# Substitutions in a minibinder against chorismate lyase

The target is chorismate lyase from Pseudomonadota.

Target sequence: MRTKRIGKWLLEPELRMHLNNAEDLSWLLEDGSITQKISGMAIFQLEIIRDQLGLASMNEYWALGLFPQPVRVREVILSGNNQPMVYAKSIIPFSTSSKGYPELEKIGSKPLGDLIFTSDLFIKESRMFAPFIKHGDPSKVWGRRTNYSVQGYPFSIMEVFL

Starting binder sequence: NPFKDKLEAIHDEQVALEASPKHHIRALKRVLKKKEKLYKDIKNGPDSDDPDERRLKIEMLMFLLAFMPLAKIEIAIRLARGGSPNDD

Structure prediction before any mutation:
Amino acid sequence: MRTKRIGKWLLEPELRMHLNNAEDLSWLLEDGSITQKISGMAIFQLEIIRDQLGLASMNEYWALGLFPQPVRVREVILSGNNQPMVYAKSIIPFSTSSKGYPELEKIGSKPLGDLIFTSDLFIKESRMFAPFIKHGDPSKVWGRRTNYSVQGYPFSIMEVFL
Amino acid sequence: NPFKDKLEAIHDEQVALEASPKHHIRALKRVLKKKEKLYKDIKNGPDSDDPDERRLKIEMLMFLLAFMPLAKIEIAIRLARGGSPNDD
Repeated sequence: MRTKRIGKWLLEPELRMHLNNAEDLSWLLEDGSITQKISGMAIFQLEIIRDQLGLASMNEYWALGLFPQPVRVREVILSGNNQPMVYAKSIIPFSTSSKGYPELEKIGSKPLGDLIFTSDLFIKESRMFAPFIKHGDPSKVWGRRTNYSVQGYPFSIMEVFL
Repeated sequence: NPFKDKLEAIHDEQVALEASPKHHIRALKRVLKKKEKLYKDIKNGPDSDDPDERRLKIEMLMFLLAFMPLAKIEIAIRLARGGSPNDD
């Protein structure tokens, strides 16, 4: 399921000015593993939409401080009880998976959250929030983008809560 | 800044075309021409006294200088893989 951002990236105080729904905020402000949160309430599934070398958007390069270059673009759907719950898009520079944390190359069909939250090497550098629409559906949903570093090498995970 | 929005839109076209399993060689060539024109428009445009606008101008020119060769490389790869110059 594809999504399109329809607003600017917001910090948490700005998010709270636009959104007061407690359930939405619970997902957006979750500091732990989204995979574990889904697994606690449903039978978790992960579907890989795409995991290949590609290009990021200009906003994605700027957010990571990257000069334009090919990057690993990983897109997955996280589902509970066969219902799509999260669209996740990761931008992973080659240097991050070759130098920062080589086990990223071997992630396969496993959720990145399991890797990130089982290691002390990952640092959450920033998190921002934005409104999105789903393809073919005018209703607004919310997402977040977290910039991580691992041993000084950056990457990002965007999560849109469907 | 009107150039920033235009650059983002044109770049999003390139990202989508390069992610597609179809060759899209003519469409990639059109994107390349759009980026070449935008580079000239930004470079020849007025300089601002605002330091943030001057920085943005430089950043946009740098992105265009990097993205245009990437489009050329992708066109070459797709031609080598059996694409036609007229593939949309």

All structures and binding outcomes here come from computation, and none has been measured.

## Step 1: p.His11Phe

His11, in binder helix 1, hydrogen-bonds to the backbone of target Ala56 and rests against target Ser57 and Met58. Replacing it with phenylalanine is predicted to weaken binding, so the starting design remains the parent. The variant cannot be placed reliably on the target. Phenylalanine has no ring nitrogen, which makes loss of the hydrogen bond a likely cause.

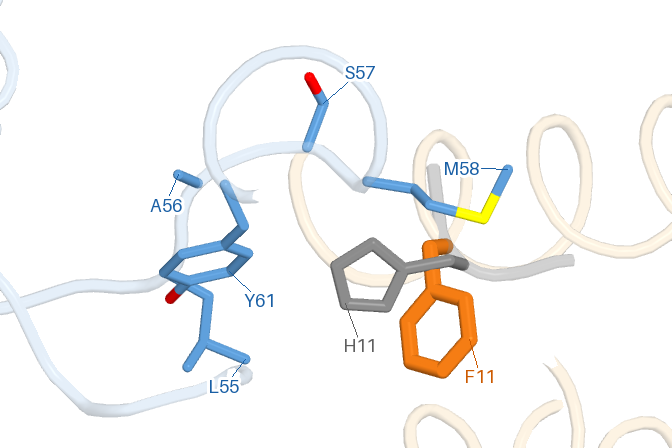
Binder p.His11Phe, with the old side chain in gray, the new one in orange, and target residues including Ala56, Ser57 and Met58 in blue. Each close-up shows one of several predicted models, with close polar atoms joined by dashes; a bond that most other predictions lack is treated as absent in the text.

## Step 2: p.Glu59Lys

Glu59, in binder helix 3, only grazes target Trp62. Lysine here is strongly favored by the calculation, and this variant becomes the parent. Lys59 lies against Trp62, and binder Leu56 now reaches the same ring. Lysine's methylene chain can cover an indole face, and its positive charge may suit the electron-rich ring better than a carboxylate does.

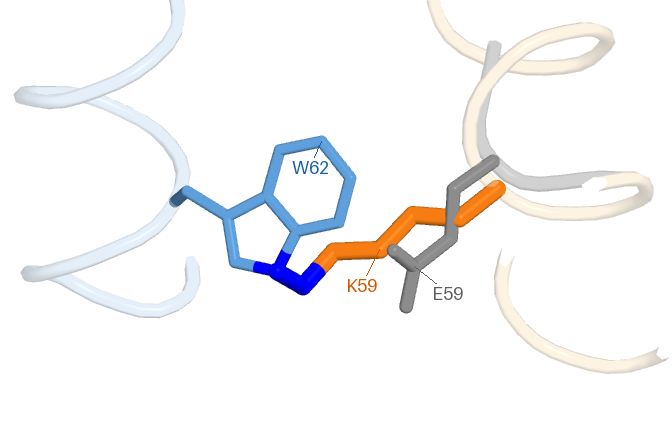
Binder p.Glu59Lys beside target Trp62.

## Step 3: p.Phe63Ile

In the parent, Phe63 of helix 3 nestles among target Met58, Tyr61 and Pro68. With isoleucine, predicted affinity falls sharply, and Phe63 stays. No dependable bound arrangement emerges. Isoleucine is also hydrophobic, but its shorter, branched side chain probably cannot span this patch as a flat ring does.

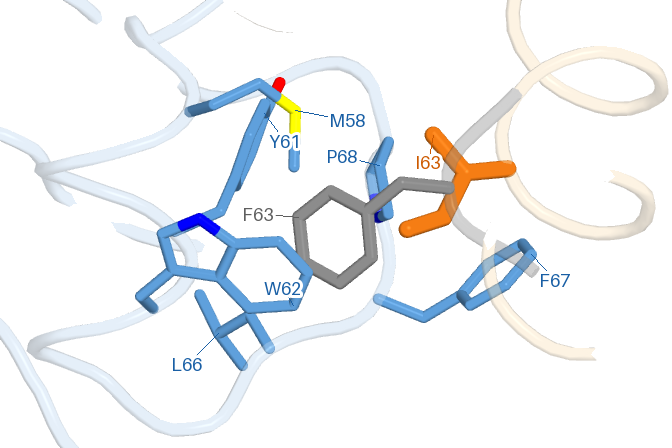
Binder p.Phe63Ile amid target residues including Met58, Tyr61, Trp62 and Pro68.

## Step 4: p.Ala66Glu

Ala66, in binder helix 3, touches target Pro68. Glutamate in its place is predicted to destabilize the complex greatly and is not kept. Glu66 still meets Pro68, but the binder shifts and its Lys4 loses contact with target Trp62. A plausible cost is the removal of water from a charged group pressed against a nonpolar surface.

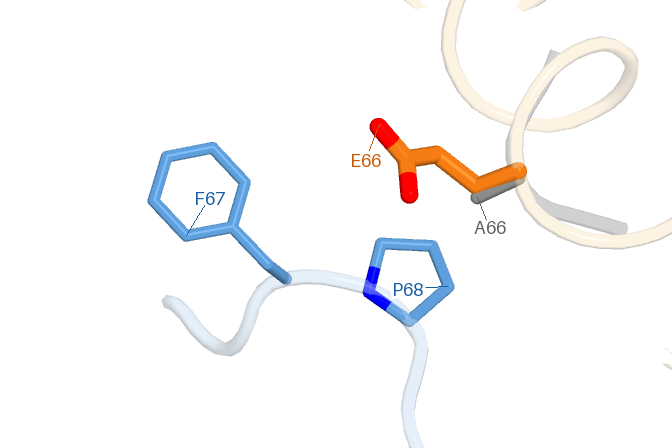
Binder p.Ala66Glu next to target Phe67 and Pro68.

## Step 5: p.Ala66Leu

The same alanine, facing target Pro68, now becomes leucine. Predicted affinity is about unchanged, and the parent keeps alanine. Leu66 preserves the proline contact, while binder Phe67 gains contact with target Leu55 and binder Met62 parts from target Phe67. Since a larger side chain fits, glutamate's penalty probably comes from charge more than size.

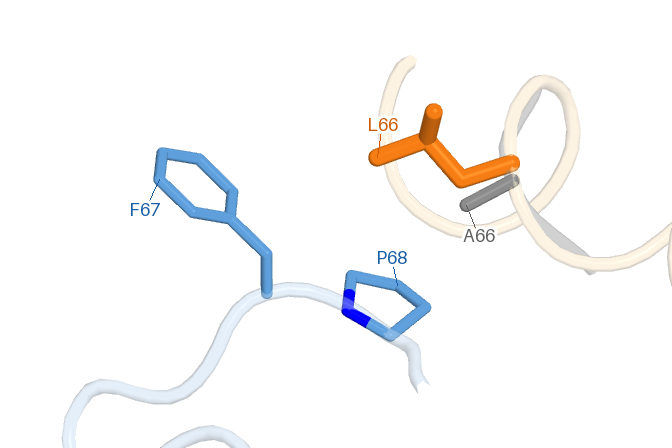
Binder p.Ala66Leu next to target Phe67 and Pro68.

## Step 6: p.Ile73Leu

Ile73, farther along binder helix 3, has no consistent contact with the target. The calculation is essentially indifferent to leucine here, so the parent stands. Leu73 finds no lasting partner either, as might be expected for an exchange of similar side chains outside the contact surface.

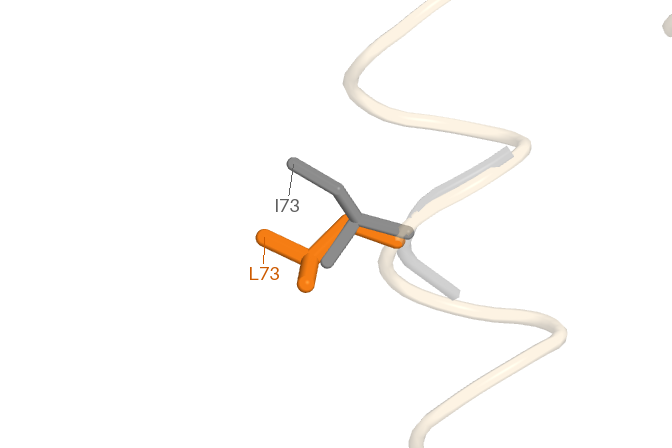
Binder p.Ile73Leu, with no target residue near enough to be drawn.

## Step 7: p.Glu8Leu

Glu8, in binder helix 1, lies against target Met58. Leucine is strongly disfavored by the calculation and is dropped. The variant's position on the target is uncertain. Leucine would seem a natural neighbor for methionine, so the contacts do not explain this result.

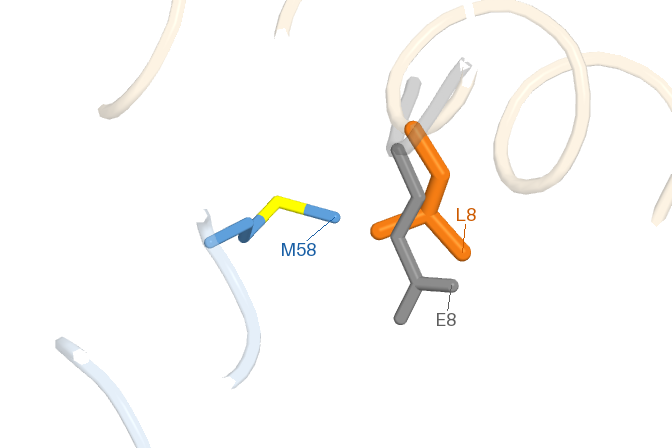
Binder p.Glu8Leu beside target Met58.

## Step 8: p.Asp12Asn

Asp12 of binder helix 1 makes only glancing contact with target Ser57. With asparagine, the modelled interface deteriorates, and aspartate is retained. Asn12 is just as marginal a neighbor of Ser57, while binder Phe67 picks up target Leu55 and binder Met62 loses target Phe67. Those same changes carry no clear penalty in step 5, so the lost negative charge may matter, although no contact shows how.

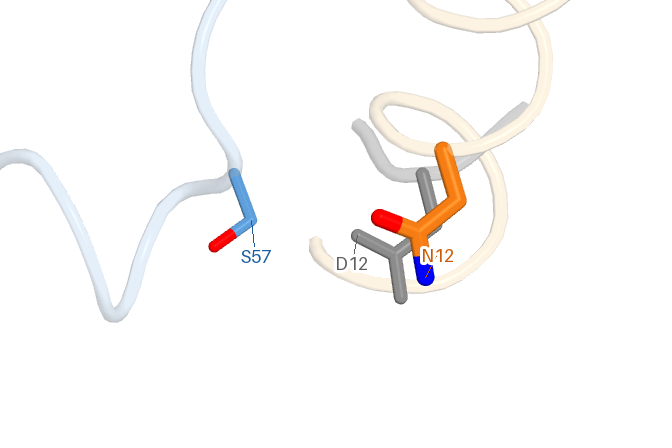
Binder p.Asp12Asn near target Ser57.

## Step 9: p.Phe63Leu

Binder Phe63, seated against target Met58, Tyr61 and Pro68, is this time changed to leucine. The substitution is predicted to weaken binding severely and is discarded. Again the model settles on no trustworthy placement. With both leucine and isoleucine disfavored, the site appears to need the size or flatness of an aromatic ring as well as hydrophobicity.

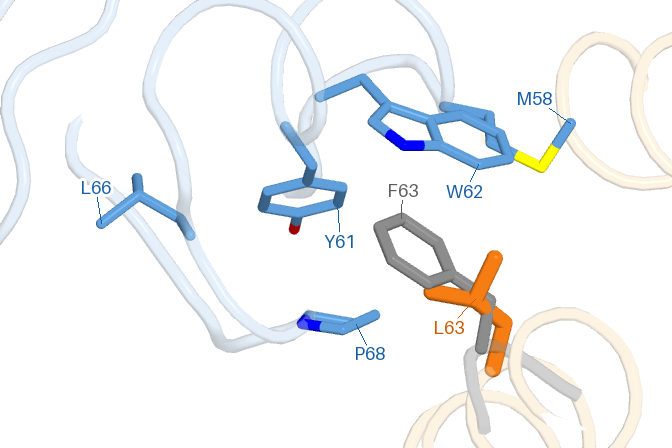
Binder p.Phe63Leu amid target residues including Met58, Tyr61, Trp62 and Pro68.

## Step 10: p.Glu18Val

Glu18, in binder helix 1, leans on target Leu55. With valine, predicted affinity rises, and the new parent carries both Val18 and Lys59. Valine keeps the Leu55 contact and adds target Gly54. A compact nonpolar group probably suits the leucine, and the backbone exposed at the glycine, better than a charged one.

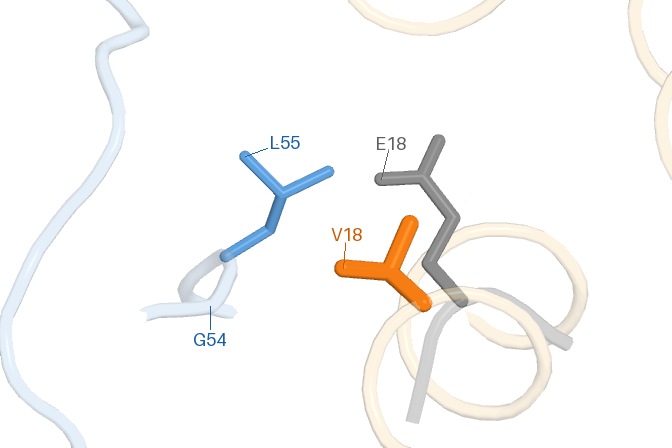
Binder p.Glu18Val beside target Gly54 and Leu55.

## Step 11: p.Phe67Ala

The binder's own Phe67, in helix 3, contacts target Tyr61 and Pro68. Trimming it to alanine is predicted to stabilize the complex, and the substitution joins the parent. Ala67 touches only Pro68, and binder Leu70 gains target Gln69. Binder Lys4 loses target Trp62, and binder Ala66 loses target Phe67. The ring may have crowded the interface, so that its removal lets the helix settle against the target loop. A residue can make contacts and still be a poor fit.

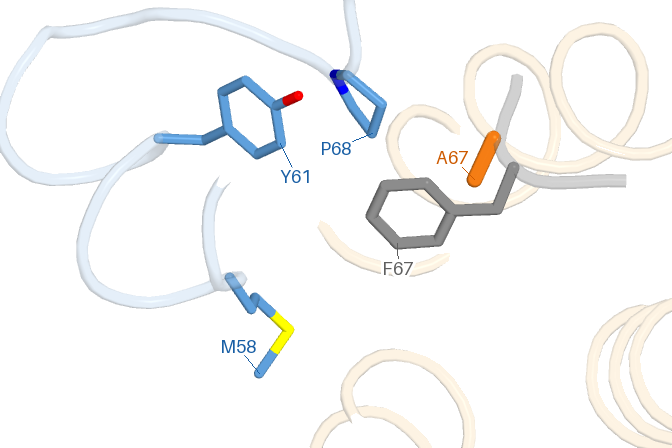
Binder p.Phe67Ala with target Met58, Tyr61 and Pro68.

## Step 12: p.Val15Asp

Val15, in binder helix 1, sits against target Leu55. Aspartate is disfavored by the calculation, so valine stays. Asp15 forms salt bridges with target Arg50 and Lys89, and the binder moves. Its His11 gains packing against target Leu55 and Ala56, and its Val18 meets target Arg50. However, binder Gln14 and Val18 both leave Leu55, and binder Glu8 leaves target Met58. The new charge pairs apparently do not repay the lost nonpolar packing.

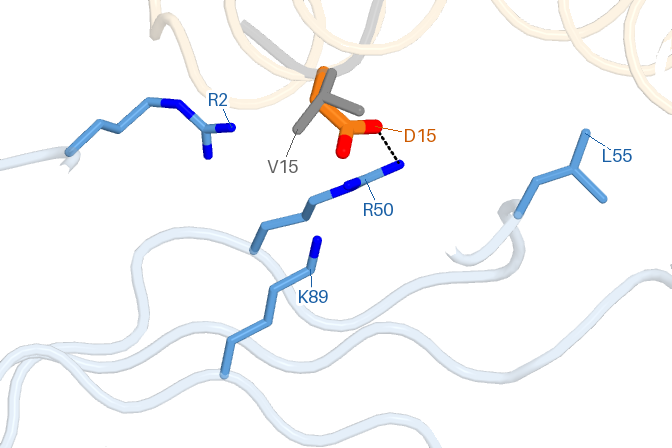
Binder p.Val15Asp, with the old binder overlaid on the new pose, near target Arg2, Arg50, Leu55 and Lys89.

## Step 13: p.Met60Leu

Met60 of binder helix 3 just brushes target Trp62. Leucine leaves predicted binding much as it was and is not adopted. Leu60 makes fuller contact with Trp62, and binder Lys4 returns to that ring. Perhaps extra coverage adds little once binder Lys59 lies there.

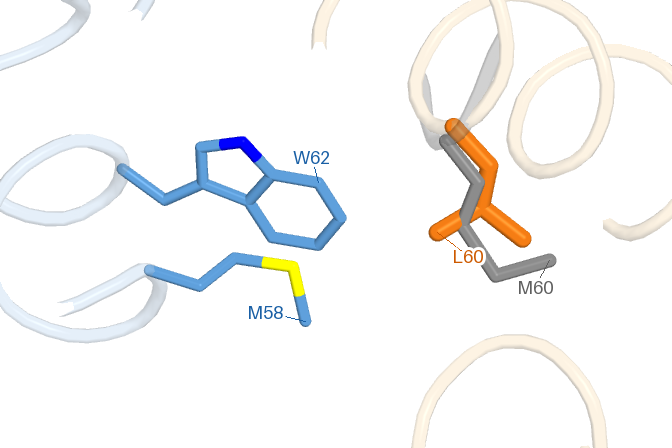
Binder p.Met60Leu near target Met58 and Trp62.

## Step 14: p.His11Ser

In the current parent, His11 hydrogen-bonds to the backbone of target Ala56 and touches target Ser57. With serine, the modelled interface deteriorates markedly, and histidine is kept. Ser11 has no persistent contact with the target, probably because it is too short. Together with step 1, this suggests that the position needs both reach and a hydrogen-bonding group.

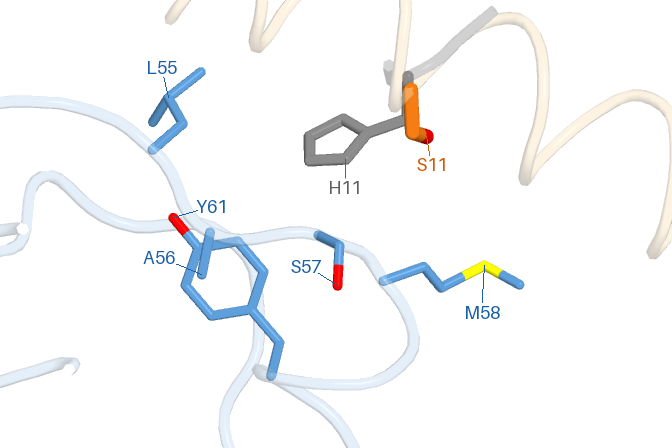
Binder p.His11Ser facing target residues including Ala56, Ser57 and Met58.

## Step 15: p.Leu56Glu

Leu56, in binder helix 3, rests on target Trp62. Glutamate has little effect on the predicted stability of the complex, and the parent is unchanged. Glu56 makes no regular target contact, while binder Lys4 regains Trp62. The leucine contact thus seems dispensable, which points to Lys59 itself as the main source of the gain in step 2.

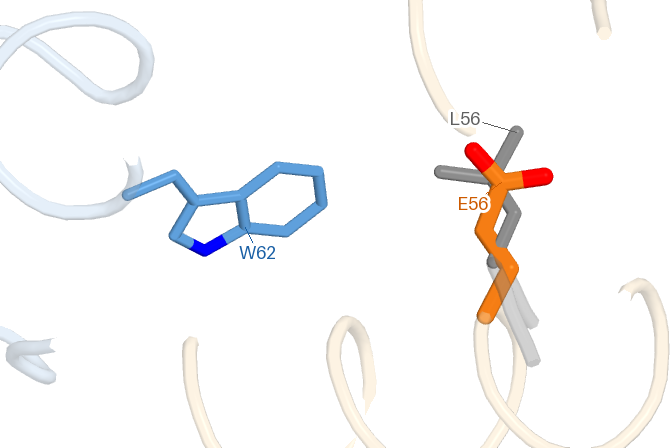
Binder p.Leu56Glu near target Trp62.

## Step 16: p.Ala67Val

Binder Ala67, touching target Pro68, is enlarged to valine. Predicted affinity holds roughly level, so alanine remains. Val67 still touches Pro68, but binder Leu70 no longer does, and binder Ala66 takes over from binder Met62 against target Phe67. The position seems to have room for a modest side chain, though phenylalanine is probably too bulky.

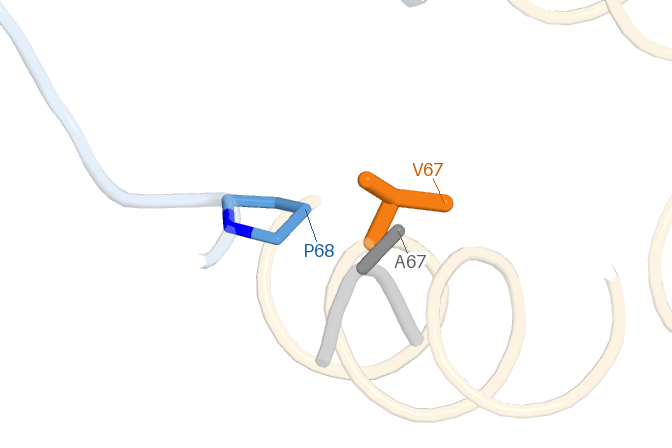
Binder p.Ala67Val beside target Pro68.

## Step 17: p.Leu7Ile

Leu7, in binder helix 1, contacts target Met58. Isoleucine is neither clearly favored nor disfavored by the calculation, and leucine stays. Ile7 maintains the contact, and binder Lys4 again reaches target Trp62. The flexible methionine can presumably accommodate either isomer.

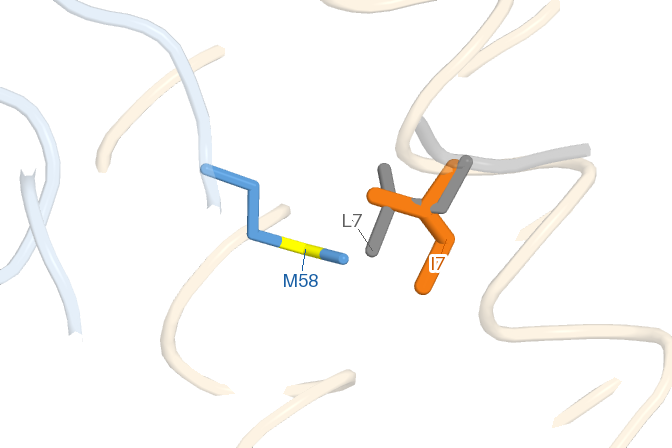
Binder p.Leu7Ile beside target Met58.

## The best design and what the target wants

The best design of the series is p.Glu18Val + p.Glu59Lys + p.Phe67Ala. The calculation strongly favors it over the start, and its interface is modelled with confidence.

Final binder sequence: NPFKDKLEAIHDEQVALVASPKHHIRALKRVLKKKEKLYKDIKNGPDSDDPDERRLKIKMLMFLLAAMPLAKIEIAIRLARGGSPNDD

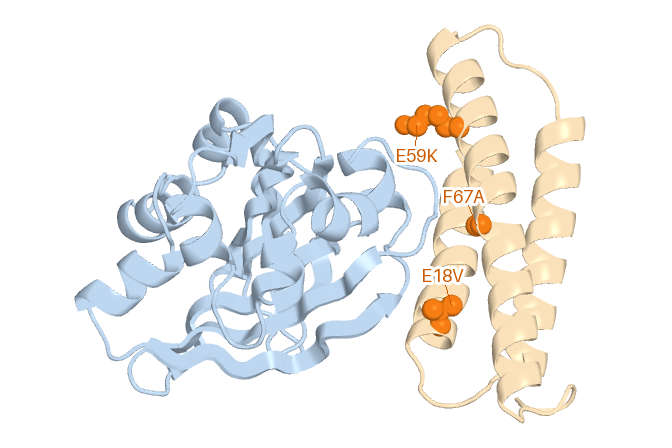
The final complex, with the target in pale blue, the binder in pale orange, and the side chains that differ from the start as orange spheres.

On binder helix 1, the predictions favor histidine at position 11, reaching the backbone of target Ala56, and compact nonpolar residues such as valine at 15 and 18, against target Leu55. They also favor keeping binder Glu8 and Asp12, for reasons the contacts leave unclear.

On binder helix 3, they favor an aromatic ring at 63, where phenylalanine in the final design contacts target Met58, Tyr61, Trp62, Phe67 and Pro68. They prefer lysine at binder position 59 beside target Trp62, with an uncharged residue at 66 and a small one at 67, both facing target Pro68. Binder positions 7, 56, 60 and 73 tolerate the substitutions tried.

The predictions argue against replacing binder His11 with a short or nonpolar residue, or binder Phe63 with an aliphatic one. They also disfavor a bulky ring at binder position 67 and acidic side chains at 15, 18, 59 or 66, even where, as at 15, the acid forms new salt bridges.